An aspartate, paired at the outset with an arginine of the binder, marks the site addressed here on a peptidase S24/S26A/S26B/S26C domain-containing protein from Hyphomicrobiales. The binder is a 120-residue nanobody. All structures and outcomes below are computed predictions, and none comes from an experiment.

Target sequence, possibly a single domain of the protein: MPKGLNKQRMYSPDPPDPRFPGPAQFDLIVEGSSLDKFAREGARLRCIDVDLNNAEILNGDVVVIERCKGGEIELLGKRALRQGEALELWSESTNDFWREPVIRYDRLESRREDLRIIAKILYAY

Starting nanobody: QVKLQQSGGGLVQPGGSLRLSCAASESLRSFSAAGWYRQAPGNQRELVATISRLDFTYYADSVKGRFTISRDNAKNTVYLQMNNLEPGDTAVYYCNLRARGVFGPSEDYWGQGTQVTVSS

Predicted complex (target, then binder):
Amino acid sequence: MPKGLNKQRMYSPDPPDPRFPGPAQFDLIVEGSSLDKFAREGARLRCIDVDLNNAEILNGDVVVIERCKGGEIELLGKRALRQGEALELWSESTNDFWREPVIRYDRLESRREDLRIIAKILYAY
Amino acid sequence: QVKLQQSGGGLVQPGGSLRLSCAASESLRSFSAAGWYRQAPGNQRELVATISRLDFTYYADSVKGRFTISRDNAKNTVYLQMNNLEPGDTAVYYCNLRARGVFGPSEDYWGQGTQVTVSS
Repeated sequence: MPKGLNKQRMYSPDPPDPRFPGPAQFDLIVEGSSLDKFAREGARLRCIDVDLNNAEILNGDVVVIERCKGGEIELLGKRALRQGEALELWSESTNDFWREPVIRYDRLESRREDLRIIAKILYAY
Repeated sequence: QVKLQQSGGGLVQPGGSLRLSCAASESLRSFSAAGWYRQAPGNQRELVATISRLDFTYYADSVKGRFTISRDNAKNTVYLQMNNLEPGDTAVYYCNLRARGVFGPSEDYWGQGTQVTVSS
């Protein structure tokens, strides 16, 4: 079973990157090929919690989404592209398992329960 | 309409403790963050603590180490545990839920307020 990002394997940076807002920076580890167009398996992803920092999602950002499906919560990395009044979320994987229809995130869906943007991925290292 | 019902305040001696609760009429999962603010007479409302959907927390410097924000998603309730209270903590405390917009402004929802009084 291909793996997405693992919510239980979030790491505190030591120290936080001073180029970005300090509160709620964290690292995730890429597992498998779910983000292989962006980062290799095992790479660390420096992330920032968008809700604590009120971060704006810009065109071309790579984001972490939390998706609730069948009572299970999964984390996925997606490329965010702006399209008018919507944000399109694209898979950054060459693996067909992770290819899925483009997800549209309308600006009026700020309280959507099944899918949420929770962080920006600042870089891989 | 989102409704936030607060409970827990009151009068306490310096060094004492109180636990504030804030029950939401809707699932907390539909909001991006929860927080507690306070307002003393003659002052502007100030942020005390906030907790993100991922359980990252922020505290004002004046309360760090003494206050703890938490939430119980099953009960749709946000808590503020206040320990080692000081007279300067006297204020009306408000809970807040925030729905962050992707391209638009955030929306804030407020509880009715709860008086906390710390005096000898």

Numbering runs sequentially along each chain and follows no antibody scheme. The aspartate is target D51, which forms a salt bridge with R100 in the binder's CDR3. CDR1 lies against target R111, E113 and R116, CDR2 covers a hydrophobic patch around target F26 and I118, and the CDR3 tip reaches target L87 and Y105. Swaps are given by binder position, and each design is compared with the parent sequence, the best one up to that point.

The first design swaps S to G at position 32 and R to G at position 100, and the modelled interface improves. Binder S32 rested against target D51, whereas the glycine hardly reaches it. Position 100 trades its salt bridge with D51 for a backbone hydrogen bond. The pose shifts, and binder S27 and S30 gain hydrogen bonds to target E113 and R111. Removing side chains may let the loops settle more favorably, though neither swap is tested alone. This design becomes the parent sequence.

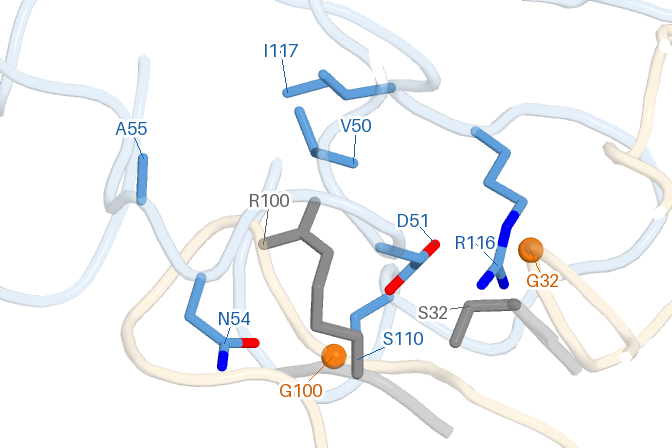
S to G at position 32 and R to G at position 100 near target D51, N54, A55 and R116, with old side chains gray, new ones orange and target residues blue. The close-ups each come from a single predicted structure, whose polar contacts are dashed; only those that persist from model to model count as bonds in the text.

With A to L at position 33 and R to E at position 53, the design is predicted to bind far worse, and no reliable placement emerges. In the parent sequence, binder A33 sits against target L52 and binder R53 forms a salt bridge with target E66. A leucine may crowd the first contact, while a glutamate would face a like charge at the second.

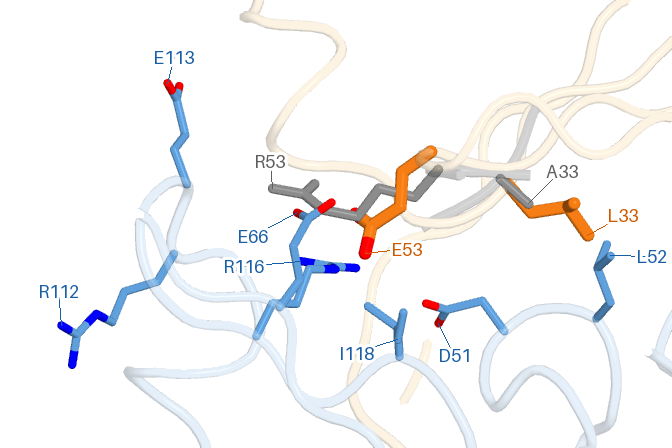
A to L at position 33 and R to E at position 53, overlaid on the parent pose near target L52, E66 and R116.

Swapping S to A at position 30 and L to K at position 54 has a strongly negative predicted effect, leaving the binding mode uncertain. Binder S30 bonds to target R111 and R116 through its backbone, which alanine retains. Binder L54 nestles among target K7, M10, F26, L75 and I118. A positive charge in this largely nonpolar patch, beside a lysine, is the likelier problem.

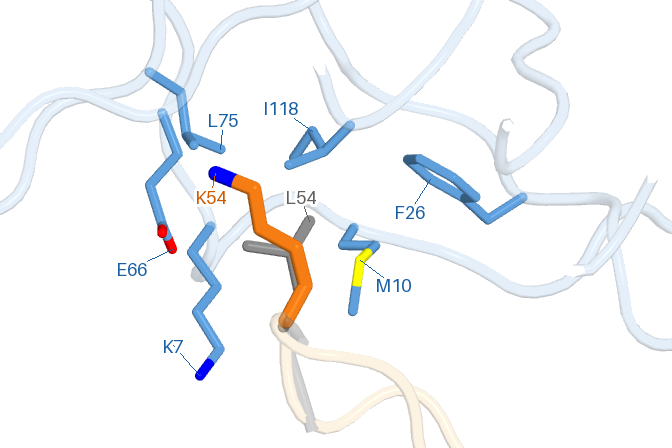
L to K at position 54, overlaid on the parent pose among target K7, M10, F26, L75 and I118.

Predicted affinity falls sharply for G to S at both positions 32 and 104, and the complex cannot be modelled with confidence. Binder G32 only grazes target D49, D51 and R116, as does binder G104 with target E56, so the contacts explain little. The starting design accommodates S32, but the shifted pose may leave less room for it.

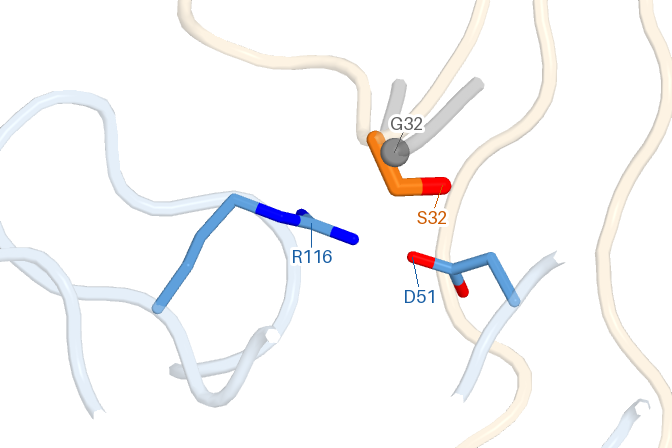
G to S at position 32, beside target D51 and R116.

The design with L to F at position 54 and Y to S at position 58 ranks lower. The phenylalanine keeps most of the leucine's partners but loses target L75, suggesting that a flat ring fits this patch less well. Binder Y58 lay against target G22 and P23, and serine only brushes P23. Either loss could contribute.

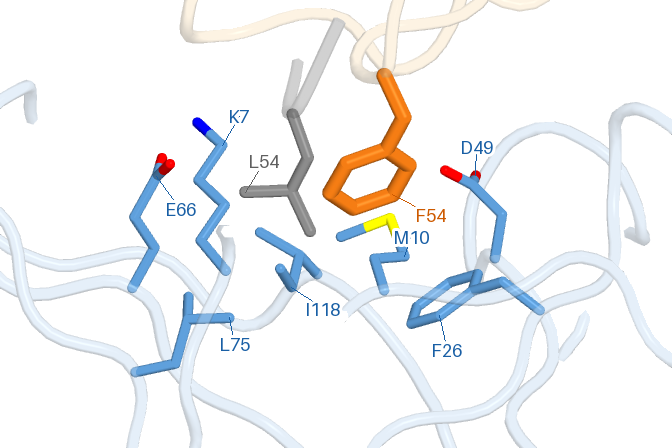
L to F at position 54, among target M10, F26, L75 and I118.

When F to Q at position 31 accompanies G to W at position 101, the modelled interface deteriorates severely and has no dependable geometry. Binder F31 lies against target R111, a favorable partner for an aromatic ring. Binder G101 hydrogen-bonds to target D51 through its backbone, and tryptophan may be too bulky for so close an approach.

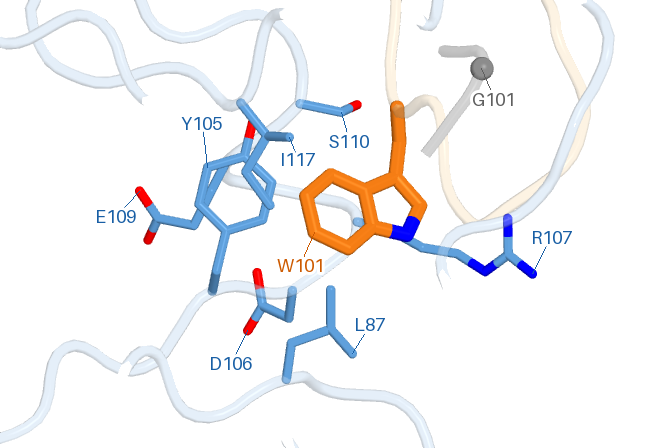
G to W at position 101, overlaid on the parent pose near target L87, Y105, R107 and I117.

Next come Y to D at position 58 and G to L at position 101, and the design ranks far lower. The aspartate keeps contact with target P23 but not G22. The leucine loses the glycine's backbone bond to target D51 and barely reaches that residue. Binder S27 and S30 also lose hydrogen bonds, which suggests that the disturbance spreads to CDR1.

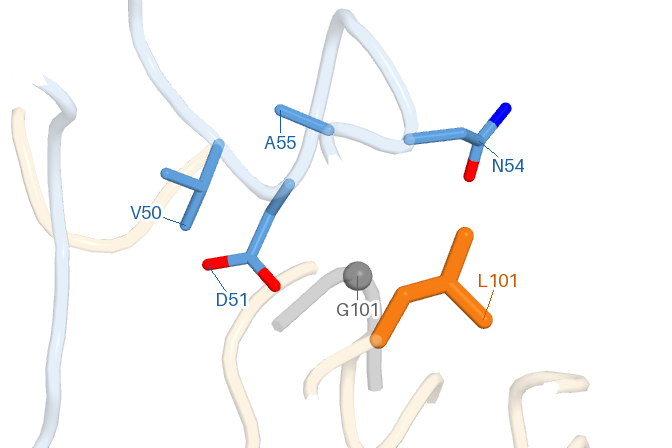
G to L at position 101, near target V50, D51, N54 and A55.

For R to P at position 29 with F to M at position 103, the predicted effect is negative. Proline gives up the salt bridge from binder R29 to target E66, along with contact to target E113. At the CDR3 tip, methionine keeps target A86, L87 and Y105 and adds E85, but loses D106 and R107, perhaps for lack of a broad ring face.

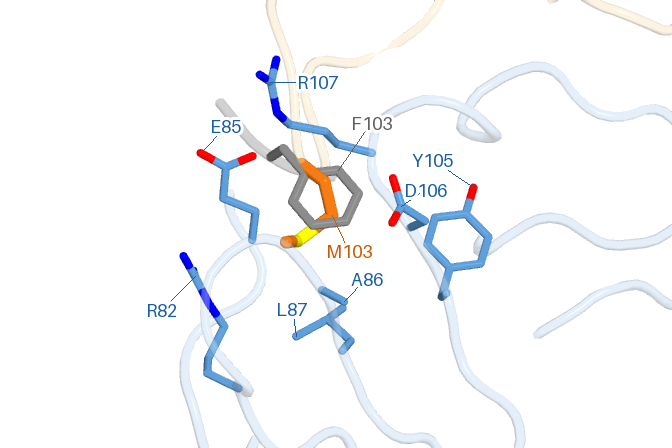
F to M at position 103, among target A86, L87, Y105 and R107.

Predicted affinity falls with R to M at position 29 and D to S at position 55. Methionine has length but no charge, and it merely skims target E66 and R116. Position 55 makes no lasting target contact as either residue, so the lost salt bridge with E66 is the more plausible cause.

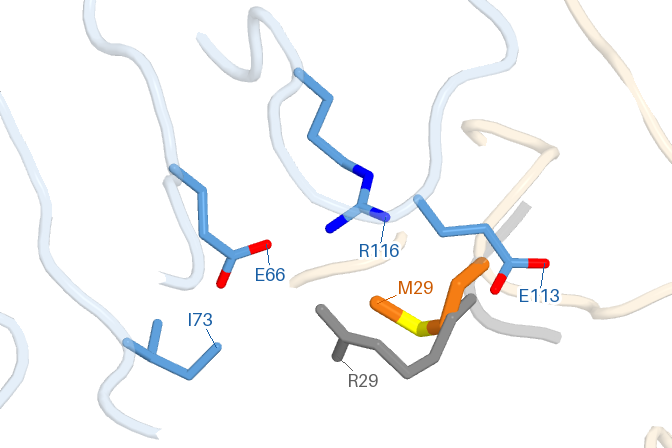
R to M at position 29, near target E66, E113 and R116.

A design carrying D to G at position 55 and Y to N at position 58 is predicted to bind worse. Position 55 again stays clear of the target. Asparagine at position 58 touches target P23 but loses G22, consistent with the tyrosine ring covering this helical surface better than a short polar side chain can.

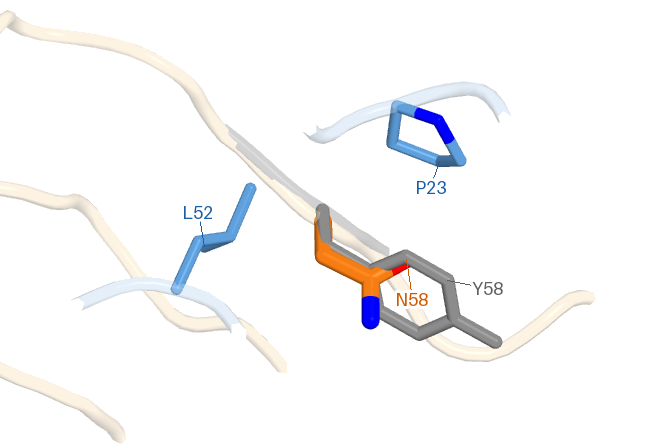
Y to N at position 58 near target P23 and L52, with the parent binder overlaid on the new pose.

With G to R at position 100 and F to L at position 103, the modelled interface deteriorates greatly. The restored arginine keeps the backbone bond to target D51 and contacts target V50 and A55, but does not recover its original salt bridge. The leucine loses target L87, Y105, D106 and R107. In CDR1, binder R29 also parts from target E66, so the damage extends beyond the swapped loop.

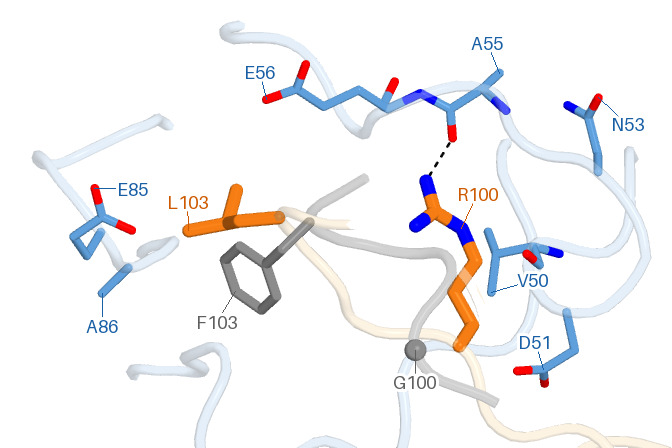
G to R at position 100 and F to L at position 103, near target D51, A55, E85 and A86.

Swapping S to P at position 52 and Y to G at position 58 gives a design that ranks lower. Proline, like the serine it replaces, makes only marginal contact with target D49. Glycine gives up nearly all of the tyrosine's contact with target G22 and P23, again pointing to the value of that ring. Binder S106 also loses hydrogen bonds to target V50 and D51.

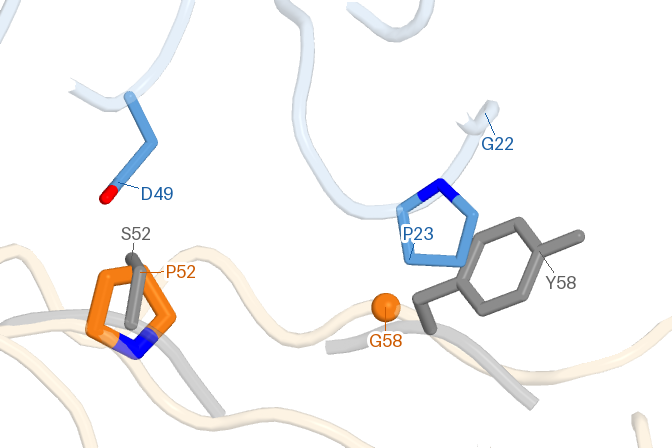
S to P at position 52 and Y to G at position 58, near target G22, P23 and D49.

With S to N at position 52 and G to F at position 104, predicted affinity rises sharply. Asparagine reaches farther than serine and turns a glancing contact with target D49 into a hydrogen bond. Where binder G104 only grazed target E56, phenylalanine rests against target R107, plausibly a favorable pairing of ring and arginine. Binder V102 loses its contacts with target I57 despite the overall gain. The two swaps cannot be credited separately, and both enter the new parent sequence.

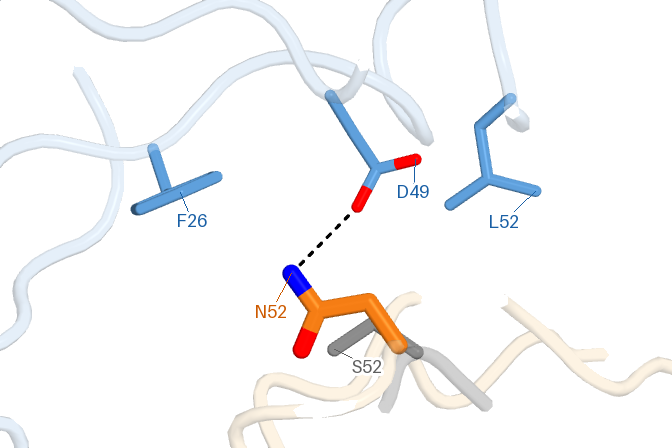
S to N at position 52, near target F26, D49 and L52.

The design with E to N at position 26 and S to G at position 30 ranks about the same as the parent sequence, which is retained. Position 26 loses its salt bridge with target R111, and position 30 loses its hydrogen bonds to target R111 and R116. Binder F104 gains contact with R111, and binder V102 with target I57, which may offset those losses.

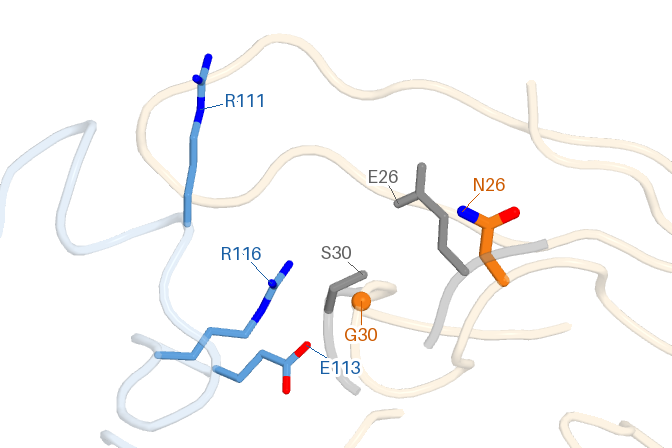
E to N at position 26 and S to G at position 30, near target R111, E113 and R116.

The predicted effect of G to Y at position 32 and G to L at position 101 is strongly negative, and no credible complex results. Both glycines lie near target D51, with binder G101 bonded to it through the backbone. Large side chains probably obstruct this approach, in line with the earlier swaps at these positions.

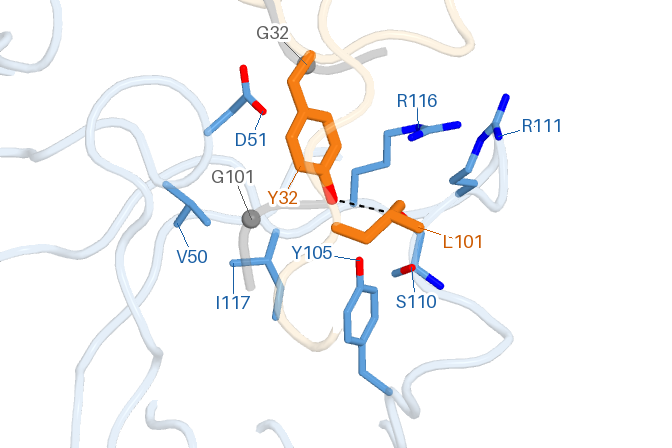
G to Y at position 32 and G to L at position 101, near target D51, Y105, R111 and R116.

Replacing R with H at position 29 and R with F at position 53 yields a design predicted to bind far worse, with its placement unresolved. In the parent sequence, both arginines form salt bridges with target E66 and hydrogen-bond to the backbone of target E113. Neither replacement offers the same reach or a dependable positive charge, which probably leaves E66 without a partner.

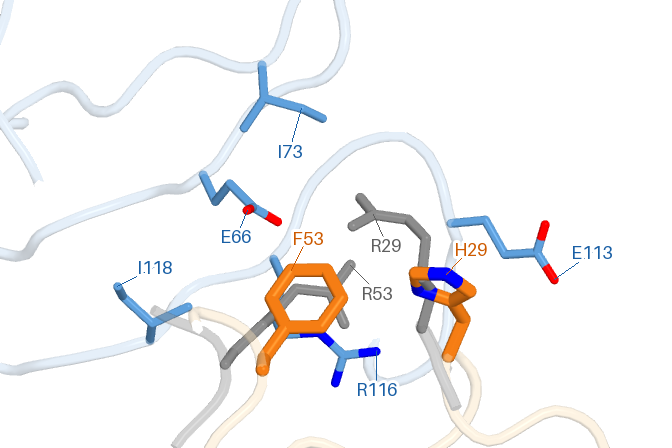
R to H at position 29 and R to F at position 53, near target E66, E113, R116 and I118.

The best design overall carries S to G at position 32, S to N at position 52, R to G at position 100 and G to F at position 104. It is predicted to bind far better than the starting nanobody, and its interface is modelled with confidence.

Final nanobody: QVKLQQSGGGLVQPGGSLRLSCAASESLRSFGAAGWYRQAPGNQRELVATINRLDFTYYADSVKGRFTISRDNAKNTVYLQMNNLEPGDTAVYYCNLRAGGVFFPSEDYWGQGTQVTVSS

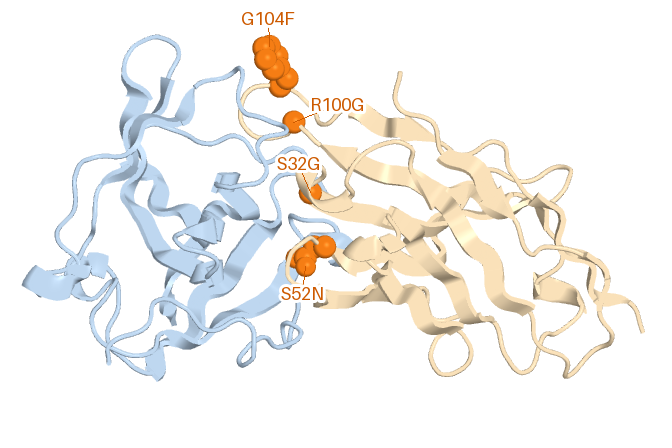
The whole final complex, with the target pale blue, the binder pale orange and side chains that differ from the start as orange spheres.

Because every design pairs swaps, the preferences at individual positions remain inferences. Around target D51, the predictions favor a close backbone approach, with glycine at binder positions 32, 100 and 101. They favor arginines at binder positions 29 and 53 for target E66, and a hydrogen-bonding asparagine at binder position 52 for target D49. The nonpolar contacts are best served by binder L54 in the patch around target F26, Y58 over target G22 and P23, and F103 and F104 on the surface formed by target L87, Y105 and R107. Binder E26 and S30 appear more replaceable, at least together. The predictions argue against adding bulk near target D51, removing or reversing the positive charges facing target E66, placing a charge at binder position 54, and losing the aromatic rings at binder positions 58 and 103.